The target is small ribosomal subunit protein cS23.

Target sequence: MERFVLKFLLIDKVIAVCLDQKISNERLNPLTEYFFWPQRDAWEDMKNFIDNNDWIDPKDAVNILNRITEVINFWEESAQLKKEDIKNLNIKFPDCVFIVM

Starting nanobody, numbered sequentially along the chain: EVQLVESGGGLVQTGGSLRLSCTASGSLVSDLVMPWYRQVPGTQYELVAGIARDGSTFYEDSVKGRFTISRDNAKNTLYLQMNSLKPEDTGMYYCAGVLLTATEASWGQGTQVTVSS

Backbone model:
Amino acid sequence: MERFVLKFLLIDKVIAVCLDQKISNERLNPLTEYFFWPQRDAWEDMKNFIDNNDWIDPKDAVNILNRITEVINFWEESAQLKKEDIKNLNIKFPDCVFIVM
Amino acid sequence: EVQLVESGGGLVQTGGSLRLSCTASGSLVSDLVMPWYRQVPGTQYELVAGIARDGSTFYEDSVKGRFTISRDNAKNTLYLQMNSLKPEDTGMYYCAGVLLTATEASWGQGTQVTVSS
């Protein structure tokens, strides 16, 4: 995902994701709101955004949606996400941004 | 720079009520994703409730039906109305907030809630 970055909020038992456009290696511009899980289906919310934005290349669309699934599955398999767990997330998903709240 | 200040904590009897406030500066509360957390010393922070930018809310199961999160955009303040309080609700309560553009969250300093038997 050269043009896009997924940004995740980790709020105890709640996780949220938004999609940013990569302007440069150091500058991100948000494209979406935060989509929440599990009280909403963040994957479906992101898919709906992508479906309404046909300028997003299908290859990028697949990569974005698959990465959301991978991160949420990893997060759910971890009983608790502490500051120490952020290091593991950054190692596993170096192309994503994680914000622990 | 987003700054958050909590108030409204105190000592209350079991069954009582308190309303916590979190006043923001440097941003509108409507631009933030804002959870409330609580902690008893020696334990982990736990989510109590949160409000998304679109106004949708989420609650920890043990407070659902007793606590209500809301915001007053005119006062730039987030509220946590706590009813039917129990001793296990005792703790330090923190509000937090994150802008859509931010890479880290802002936290308040906390307000103590003590529920006596």
């Amino acid at each position: 995902m050269e043009r896009f970055v997924l940004k995740f909020l980790l709020i105890d038992k709640v996780i949220a994701v938004c999609l940013d456009q990569k302007i440069s290696n150091e500058r991100l511009n948000p494209l979406t709101e935060y989509f929440f899980w599990p009280q909403r289906d963040a994957w479906e919310d992101m898919k709906n955004f992508i479906d309404n934005n046909d300028w997003i290349d299908p290859k990028d669309a697949v990569n974005i949606l698959n990465r959301i699934t991978e991160v949420i599955n990893f997060w759910e398999e971890s009983a608790q996400l502490k500051k120490e767990d952020i290091k593991n997330l950054n190692i596993k998903f170096p192309d994503c941004v994680f914000i622990v709240m | 720079e987003v700054q958050l200040v909590e108030s409204g904590g105190g000592l209350v009897q079991t069954g009582g009520s308190l309303r916590l406030s979190c006043t923001a500066s440097g941003s509108l509360v409507s631009d933030l994703v804002m959870p409330w957390y609580r902690q008893v010393p020696g334990t982990q922070y736990e989510l109590v409730a949160g409000i998304a930018r679109d106004g949708s809310t989420f609650y920890e199961d043990s407070v659902k039906g007793r606590f209500t999160i809301s915001r007053d955009n005119a006062k730039n303040t987030l509220y946590l109305q706590m009813n039917s309080l129990k001793p296990e609700d005792t703790g330090m309560y923190y509000c937090a907030g994150v802008l859509l553009t931010a890479t880290e969250a802002s936290w308040g300093q906390g307000t103590q809630v003590t529920v006596s038997s």

All structures and binding outcomes here are computed predictions, and none has been measured in an experiment.

## Candidate 1: A96P and T101L

Both mutations lie in the binder's CDR3, where A96 grazes target M101 and T101 rests on target P30. The short version for this pair: predicted binding is much weaker than for the starting design. The proline packs on target M101 and the leucine reaches target L28 as well as P30, but binder F58 loses target V14 and binder L100 loses target C18. The mutations may shift how the binder sits, though their effects cannot be separated here.

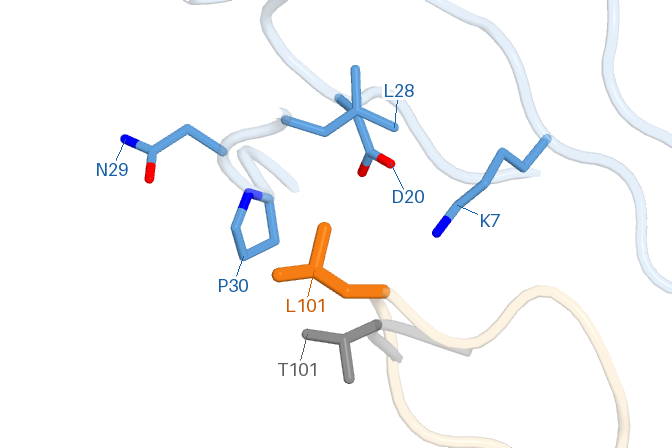
T101L near target L28 and P30, with the old side chain in gray, the new one in orange and target residues in blue. Throughout, dashed lines are the polar contacts of just the one model drawn; the description keeps to bonds found in a majority of the models.

## Candidate 2: F58N and L100Q

Binder F58, in CDR2, covers target I11, V14, F36 and Q39. Binder L100, in CDR3, lies against target C18, P30, E33 and Y34, and its backbone hydrogen-bonds to target K7. Status of F58N with L100Q: predicted affinity falls far below the starting design. No reliable bound arrangement emerges. Replacing both hydrophobic side chains with polar amides plausibly removes too much nonpolar packing.

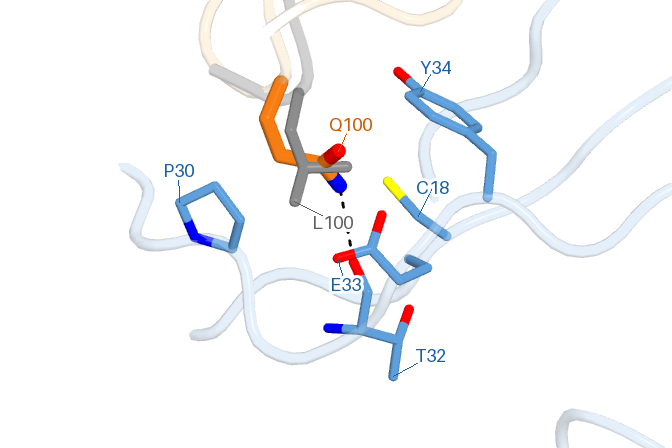
L100Q near target C18, P30, E33 and Y34.

## Candidate 3: R53Y and E104K

Binder R53, in CDR2, forms a salt bridge with target E33, while binder E104, in CDR3, only brushes target I99. Our model estimates that these mutations greatly diminish binding. The binder cannot be placed with confidence, so it is unclear whether the cause is the lost positive charge, the charge reversal or both.

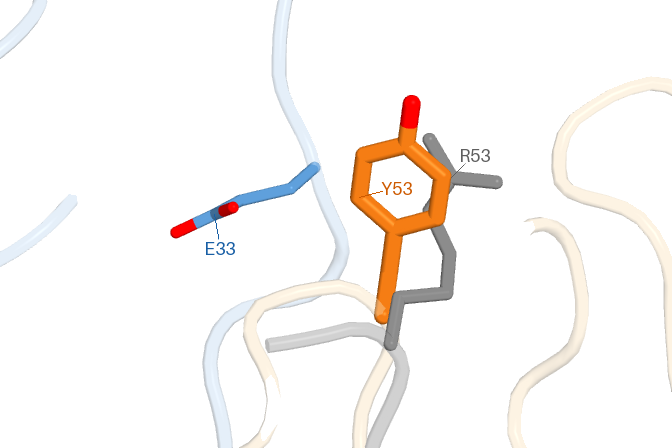
R53Y near target E33.

## Candidate 4: A52M

Binder A52, in CDR2, sits against the ring of target F36. The short version for A52M: binding is predicted to be much worse. Methionine still contacts that ring, but binder V98 loses target M101. The site may have room only for a small side chain, with a longer one displacing other parts of the interface.

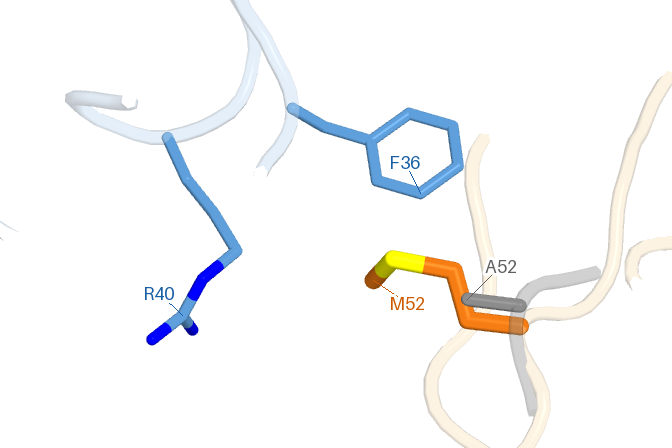
A52M near target F36 and R40.

## Candidate 5: A96P

This candidate changes only binder A96, which lightly touches target M101. Status of A96P: predicted affinity is greatly reduced. Proline packs more closely on that methionine, so the contacts do not explain the loss. Lacking an amide hydrogen, it may disturb the backbone at the base of CDR3. This mutation could by itself account for candidate 1.

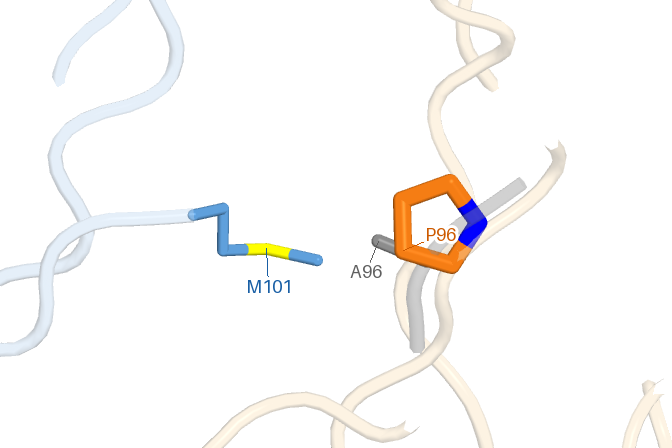
A96P near target M101.

## Candidate 6: F58Q and T101R

Binder F58 spans target I11, V14, F36 and Q39, and binder T101 contacts target P30. Our model estimates that this pair sharply weakens binding. Arginine keeps the P30 contact, but glutamine only skims target V14 and Q39, and binder E60 loses its salt bridge to target K13. As in candidate 2, removing the aromatic ring is a plausible cause, though neither candidate isolates it.

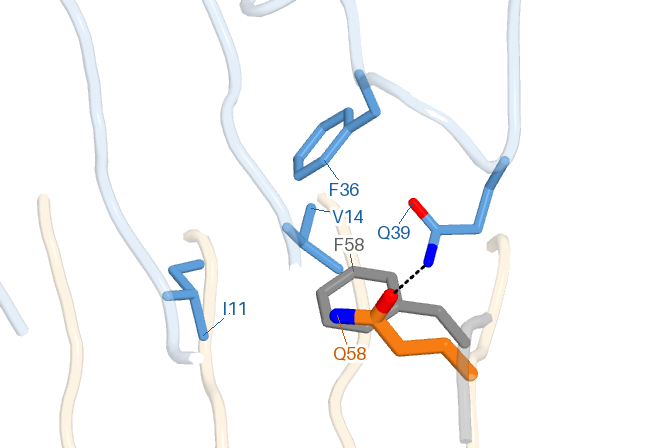
F58Q near target I11, V14, F36 and Q39.

## Candidate 7: V33I and V98I

Binder V33, in CDR1, contacts target L9 and F36, and binder V98, in CDR3, contacts target L9 and M101. The short version for this pair: binding is expected to improve. Both isoleucines keep these partners, and binder I33 adds target Y34, although binder L100 loses target C18 and binder W107 loses target M101. An extra carbon on each branched side chain may fill the hydrophobic surface around target L9 more snugly. Both mutations carry forward in what is now the best design so far.

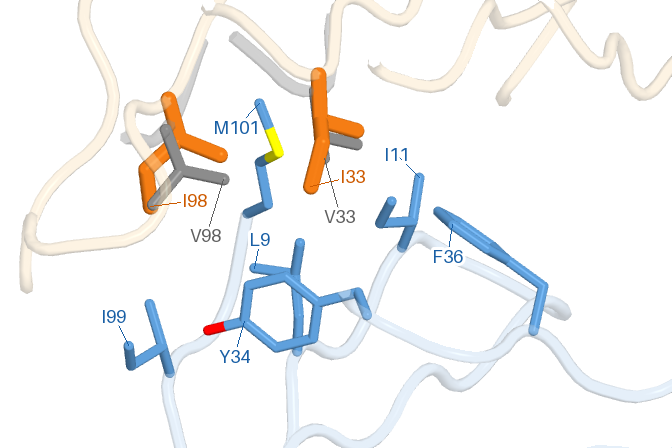
V33I and V98I near target L9, Y34, F36 and M101.

## Candidate 8: I98Y

Binder I98 lies against target L9 and M101. Status of I98Y: predicted affinity is far lower than for the best design so far. Tyrosine keeps both partners and adds target I99, while binder Y37 gains target I11 and binder W107 regains target M101. The added contacts do not explain the result; a bulky ring may simply fit poorly where compact valine and isoleucine fit well.

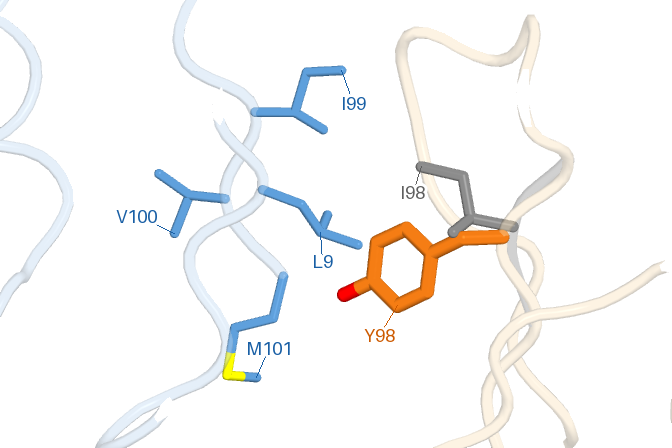
I98Y near target L9, I99 and M101.

## Candidate 9: I98L

Here binder I98, which packs on target L9 and M101, becomes its isomer leucine. Our model estimates that I98L diminishes binding. The partners are unchanged, which suggests that shape matters. Isoleucine and valine branch at the carbon next to the backbone, unlike leucine and tyrosine, and this may suit the local fit or steady CDR3.

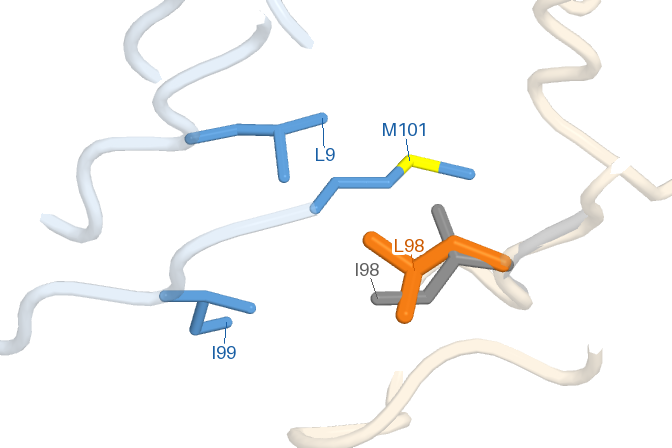
I98L near target L9, I99 and M101.

## Candidate 10: L100R

Binder L100 contacts target P30, E33 and Y34, with a backbone hydrogen bond to target K7. The short version for L100R: predicted binding is stronger. Arginine packs on target C18, P30 and Y34, forms a salt bridge with target D20, and hydrogen-bonds to the backbone of target L19 and T32. Its long stem appears to preserve nonpolar packing while its charged tip reaches polar partners. That seems to outweigh losing the hydrogen bond and approaching the like charge of target K7. L100R joins V33I and V98I in the best design so far.

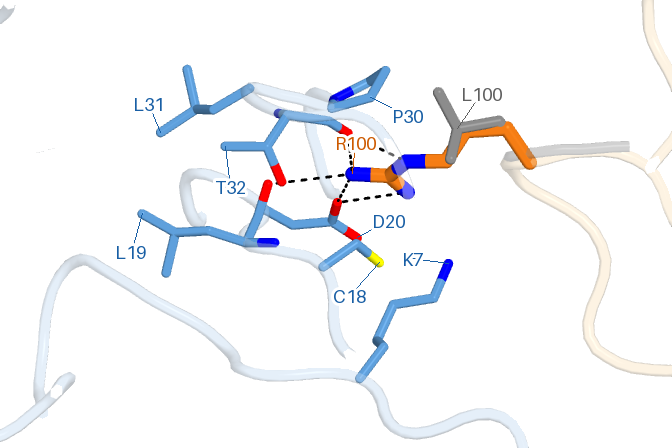
L100R near target K7, C18, L19, D20, P30 and T32.

## Candidate 11: G97M and A102L

Both positions are in the binder's CDR3, where G97 grazes target M101 and A102 grazes target K7 and I99. Status of G97M with A102L: predicted affinity drops steeply. Neither larger side chain makes firmer contact. Binder I98 gains target I99, but binder P35 loses target I11. The added bulk may reshape the loop without burying useful surface.

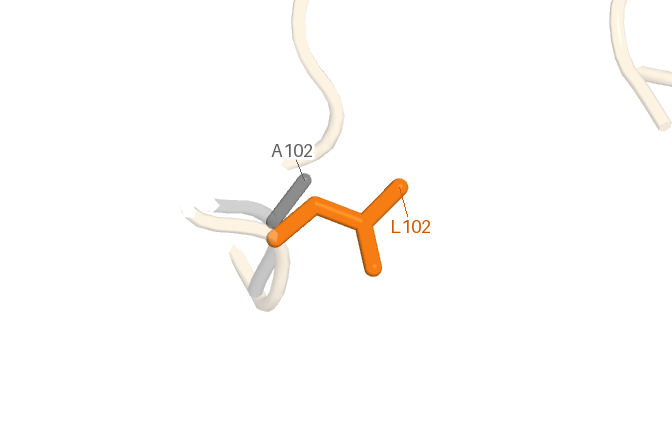
A102L, with no target residue close enough to be drawn.

## Candidate 12: G97S and R100E

Binder G97 is marginally in contact with target M101, and binder R100 pairs with target D20 and the nearby backbone. Our model estimates that these mutations severely weaken binding. No dependable complex is obtained. Glutamate would bring a negative charge toward target D20 and could not donate arginine's hydrogen bonds. Losing glycine, as in candidate 11, may also contribute.

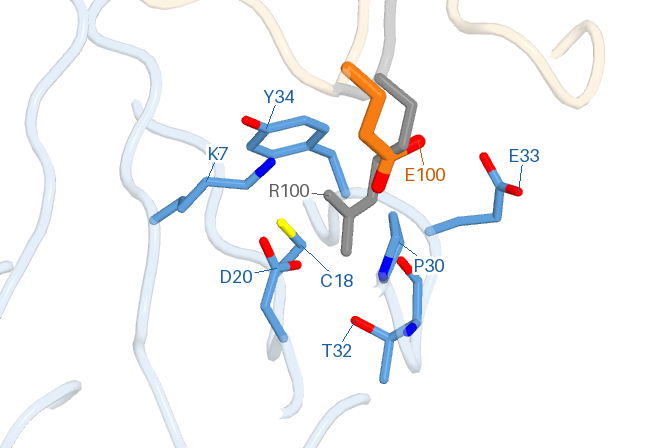
R100E near target K7, D20, P30 and T32.

## Candidate 13: R53Y and A105W

Binder R53 makes a salt bridge to target E33, and binder A105, in CDR3, touches target M101. The short version for this pair: binding is expected to worsen. Tyrosine packs on target E33 and hydrogen-bonds to the backbone of target Y34, but the salt bridge is gone and binder D54 lies near the like-charged E33. Tryptophan spreads across target L9, I11 and M101. It may crowd its neighbors, since binder I33 loses L9, binder P35 loses M101, and binder Y37 loses its hydrogen bond to the M101 backbone.

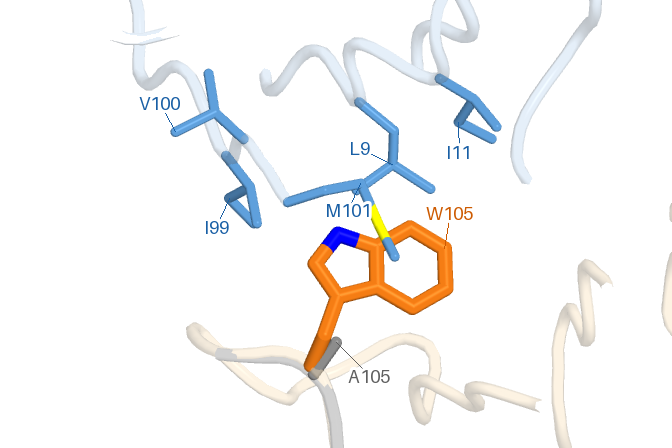
A105W near target L9, I11 and M101.

## Candidate 14: R100K

Binder R100 packs on target C18, P30 and Y34 while bonding to target D20 and the backbone of L19 and T32. Status of R100K: predicted affinity is lower than for the best design so far. Lysine keeps target Y34 but forms its salt bridge with target E33, giving up arginine's other partners. Positive charge alone therefore seems insufficient. Arginine's longer reach and broad guanidinium group probably let it engage the carboxylate and backbone together.

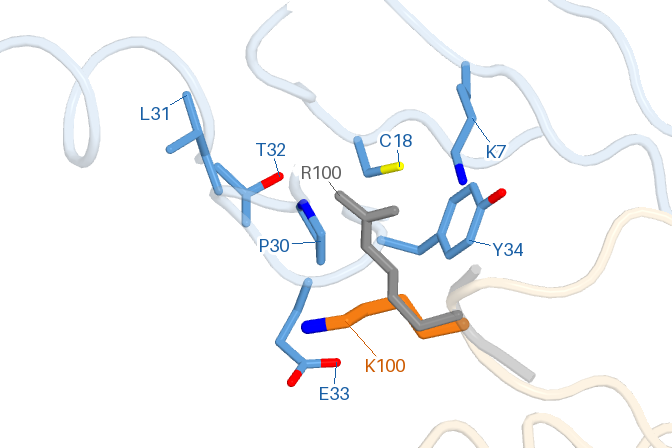
R100K near target P30, T32, E33 and Y34.

## Candidate 15: P35F

Binder P35, in CDR1, contacts target I11 and M101. Our model estimates that P35F reduces binding. Phenylalanine keeps both partners and binder I98 gains target I99, but binder I33 loses target L9. As with the tryptophan in candidate 13, a large ring may push neighboring side chains off this patch.

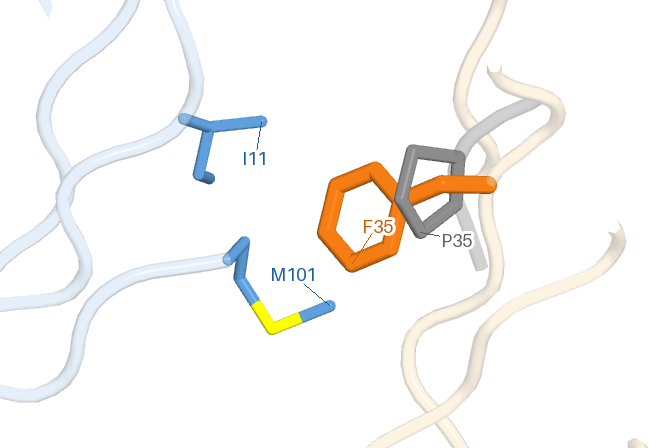
P35F near target I11 and M101.

## Candidate 16: I33Y and R53H

Binder I33 rests on target L9, Y34 and F36, and binder R53 pairs with target E33. The short version for these mutations: computed binding is much poorer. Tyrosine keeps target F36 but trades L9 and Y34 for I11 and M101, while binder F58 loses target I11. Histidine finds no stable partner, and binder D54 again lies close to target E33. Crowding and charge repulsion are both possible causes.

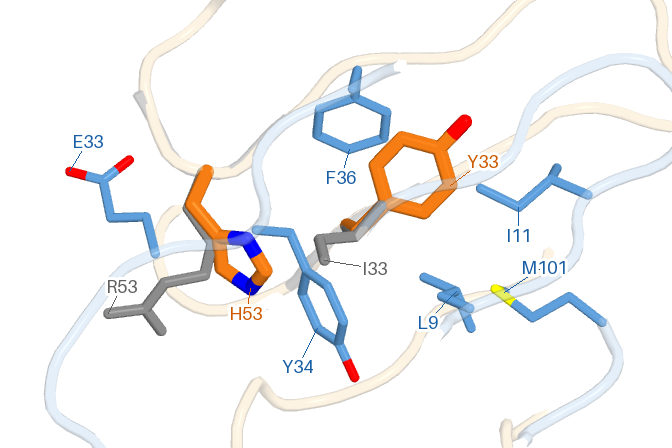
I33Y and R53H near target L9, I11, E33, F36 and M101.

## Candidate 17: T57R and Y59V

In the binder's CDR2, T57 just reaches target Q39 and Y59 has no lasting target contact. Status of T57R with Y59V: predicted affinity is about the same. Both replacements stay peripheral, and binder L47 gains target V14. These positions probably tolerate change because they contribute little to the interface. The mutations are not carried forward.

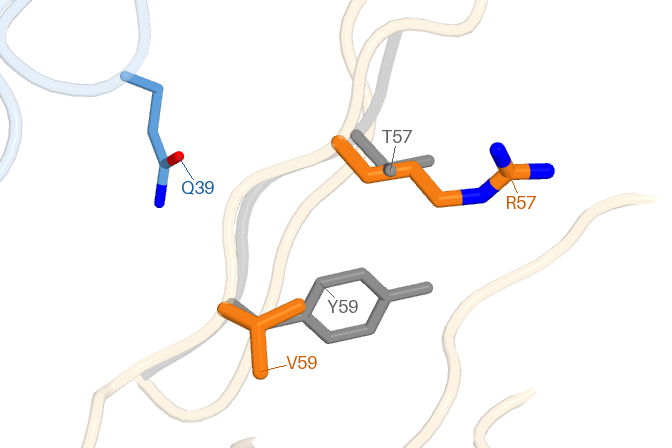
T57R and Y59V, shown with target Q39.

## Candidate 18: I33V and R53I

Binder I33, which contacts target L9, Y34 and F36, returns to valine, and binder R53, the partner of target E33, becomes isoleucine. Our model estimates that binding is essentially unchanged. Valine loses target Y34, the new isoleucine makes no consistent contact, and binder I98 gains target I99. The salt bridge thus appears dispensable here, so its loss alone is an unlikely explanation for candidates 3, 13 and 16. V98I may also have supplied most of the gain in candidate 7, though it is never tested alone. The best design so far is unchanged.

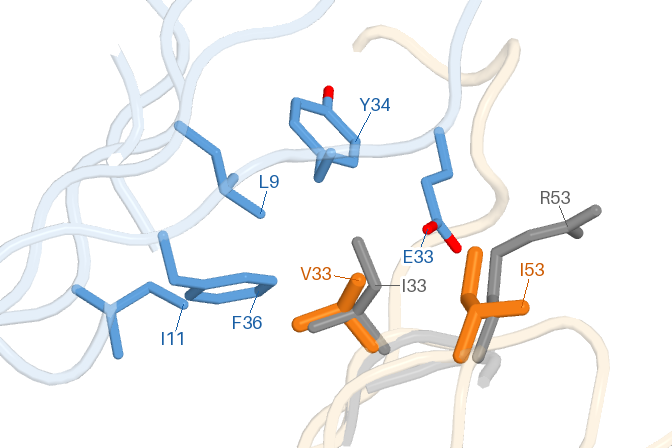
I33V and R53I near target L9, E33, Y34 and F36.

## Candidate 19: I33P and R100F

Binder I33 packs on target L9, Y34 and F36, and binder R100 bonds to target D20 and the backbone of L19 and T32. The short version for this pair: binding is predicted to be far weaker. The prediction settles on no convincing complex. Phenylalanine cannot reproduce arginine's polar bonds, and proline may distort CDR1, so either could be responsible.

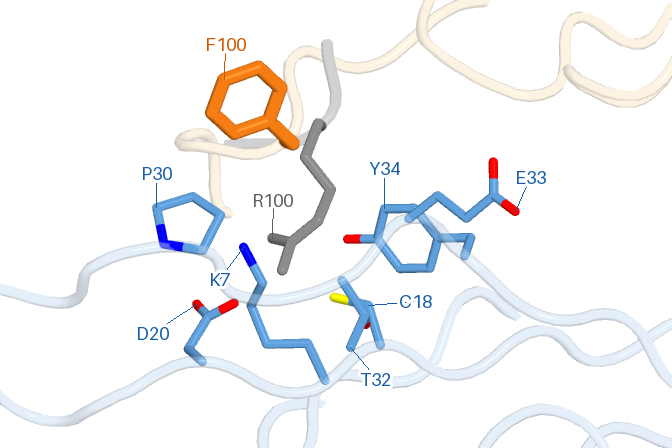
R100F near target C18, D20, P30 and Y34.

## The final design

The best design overall is candidate 10, which carries V33I, V98I and L100R. Its interface is modeled with confidence, and its predicted binding is much stronger than that of the starting design.

Final sequence: EVQLVESGGGLVQTGGSLRLSCTASGSLVSDLIMPWYRQVPGTQYELVAGIARDGSTFYEDSVKGRFTISRDNAKNTLYLQMNSLKPEDTGMYYCAGILRTATEASWGQGTQVTVSS

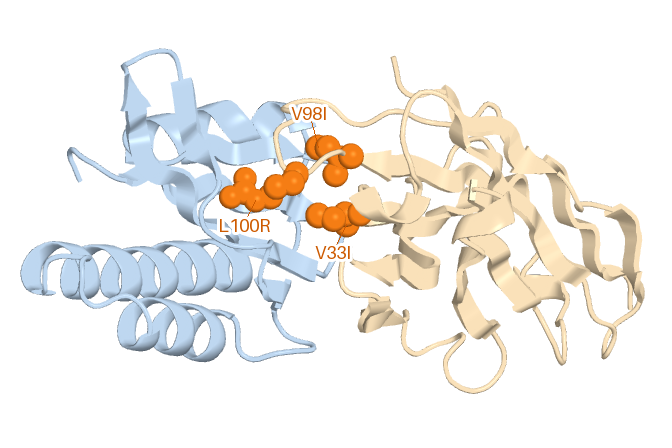
The final complex, with the target in pale blue, the binder in pale orange and side chains that differ from the start as orange spheres.

## What the target wants from a binder

The predictions favor close-fitting hydrophobic side chains over target L9, I11, F36 and M101. On the binder, this means isoleucine at 98, isoleucine or valine at 33, and compact residues at P35, A52 and A105. The ring of binder F58 also appears worth keeping, although it is only replaced alongside other mutations. Binder framework residues Y37 and L47 add packing and hydrogen bonds involving the backbone, at target M101 and D12 respectively.

At binder position 100, the predictions favor arginine, which combines packing on target C18, P30 and Y34 with bonds to target D20 and the nearby backbone. Lysine does not match it. Binder positions 57 and 59 appear permissive, and the salt bridge from binder R53 seems optional.

The predictions disfavor proline at binder position 96, methionine at 52, phenylalanine at 35, and leucine or tyrosine at 98. Paired mutations also argue against large rings at 33 or 105 and against replacing G97. Across these candidates, predicted binding appears to depend more on side-chain fit than on added bulk or extra contacts.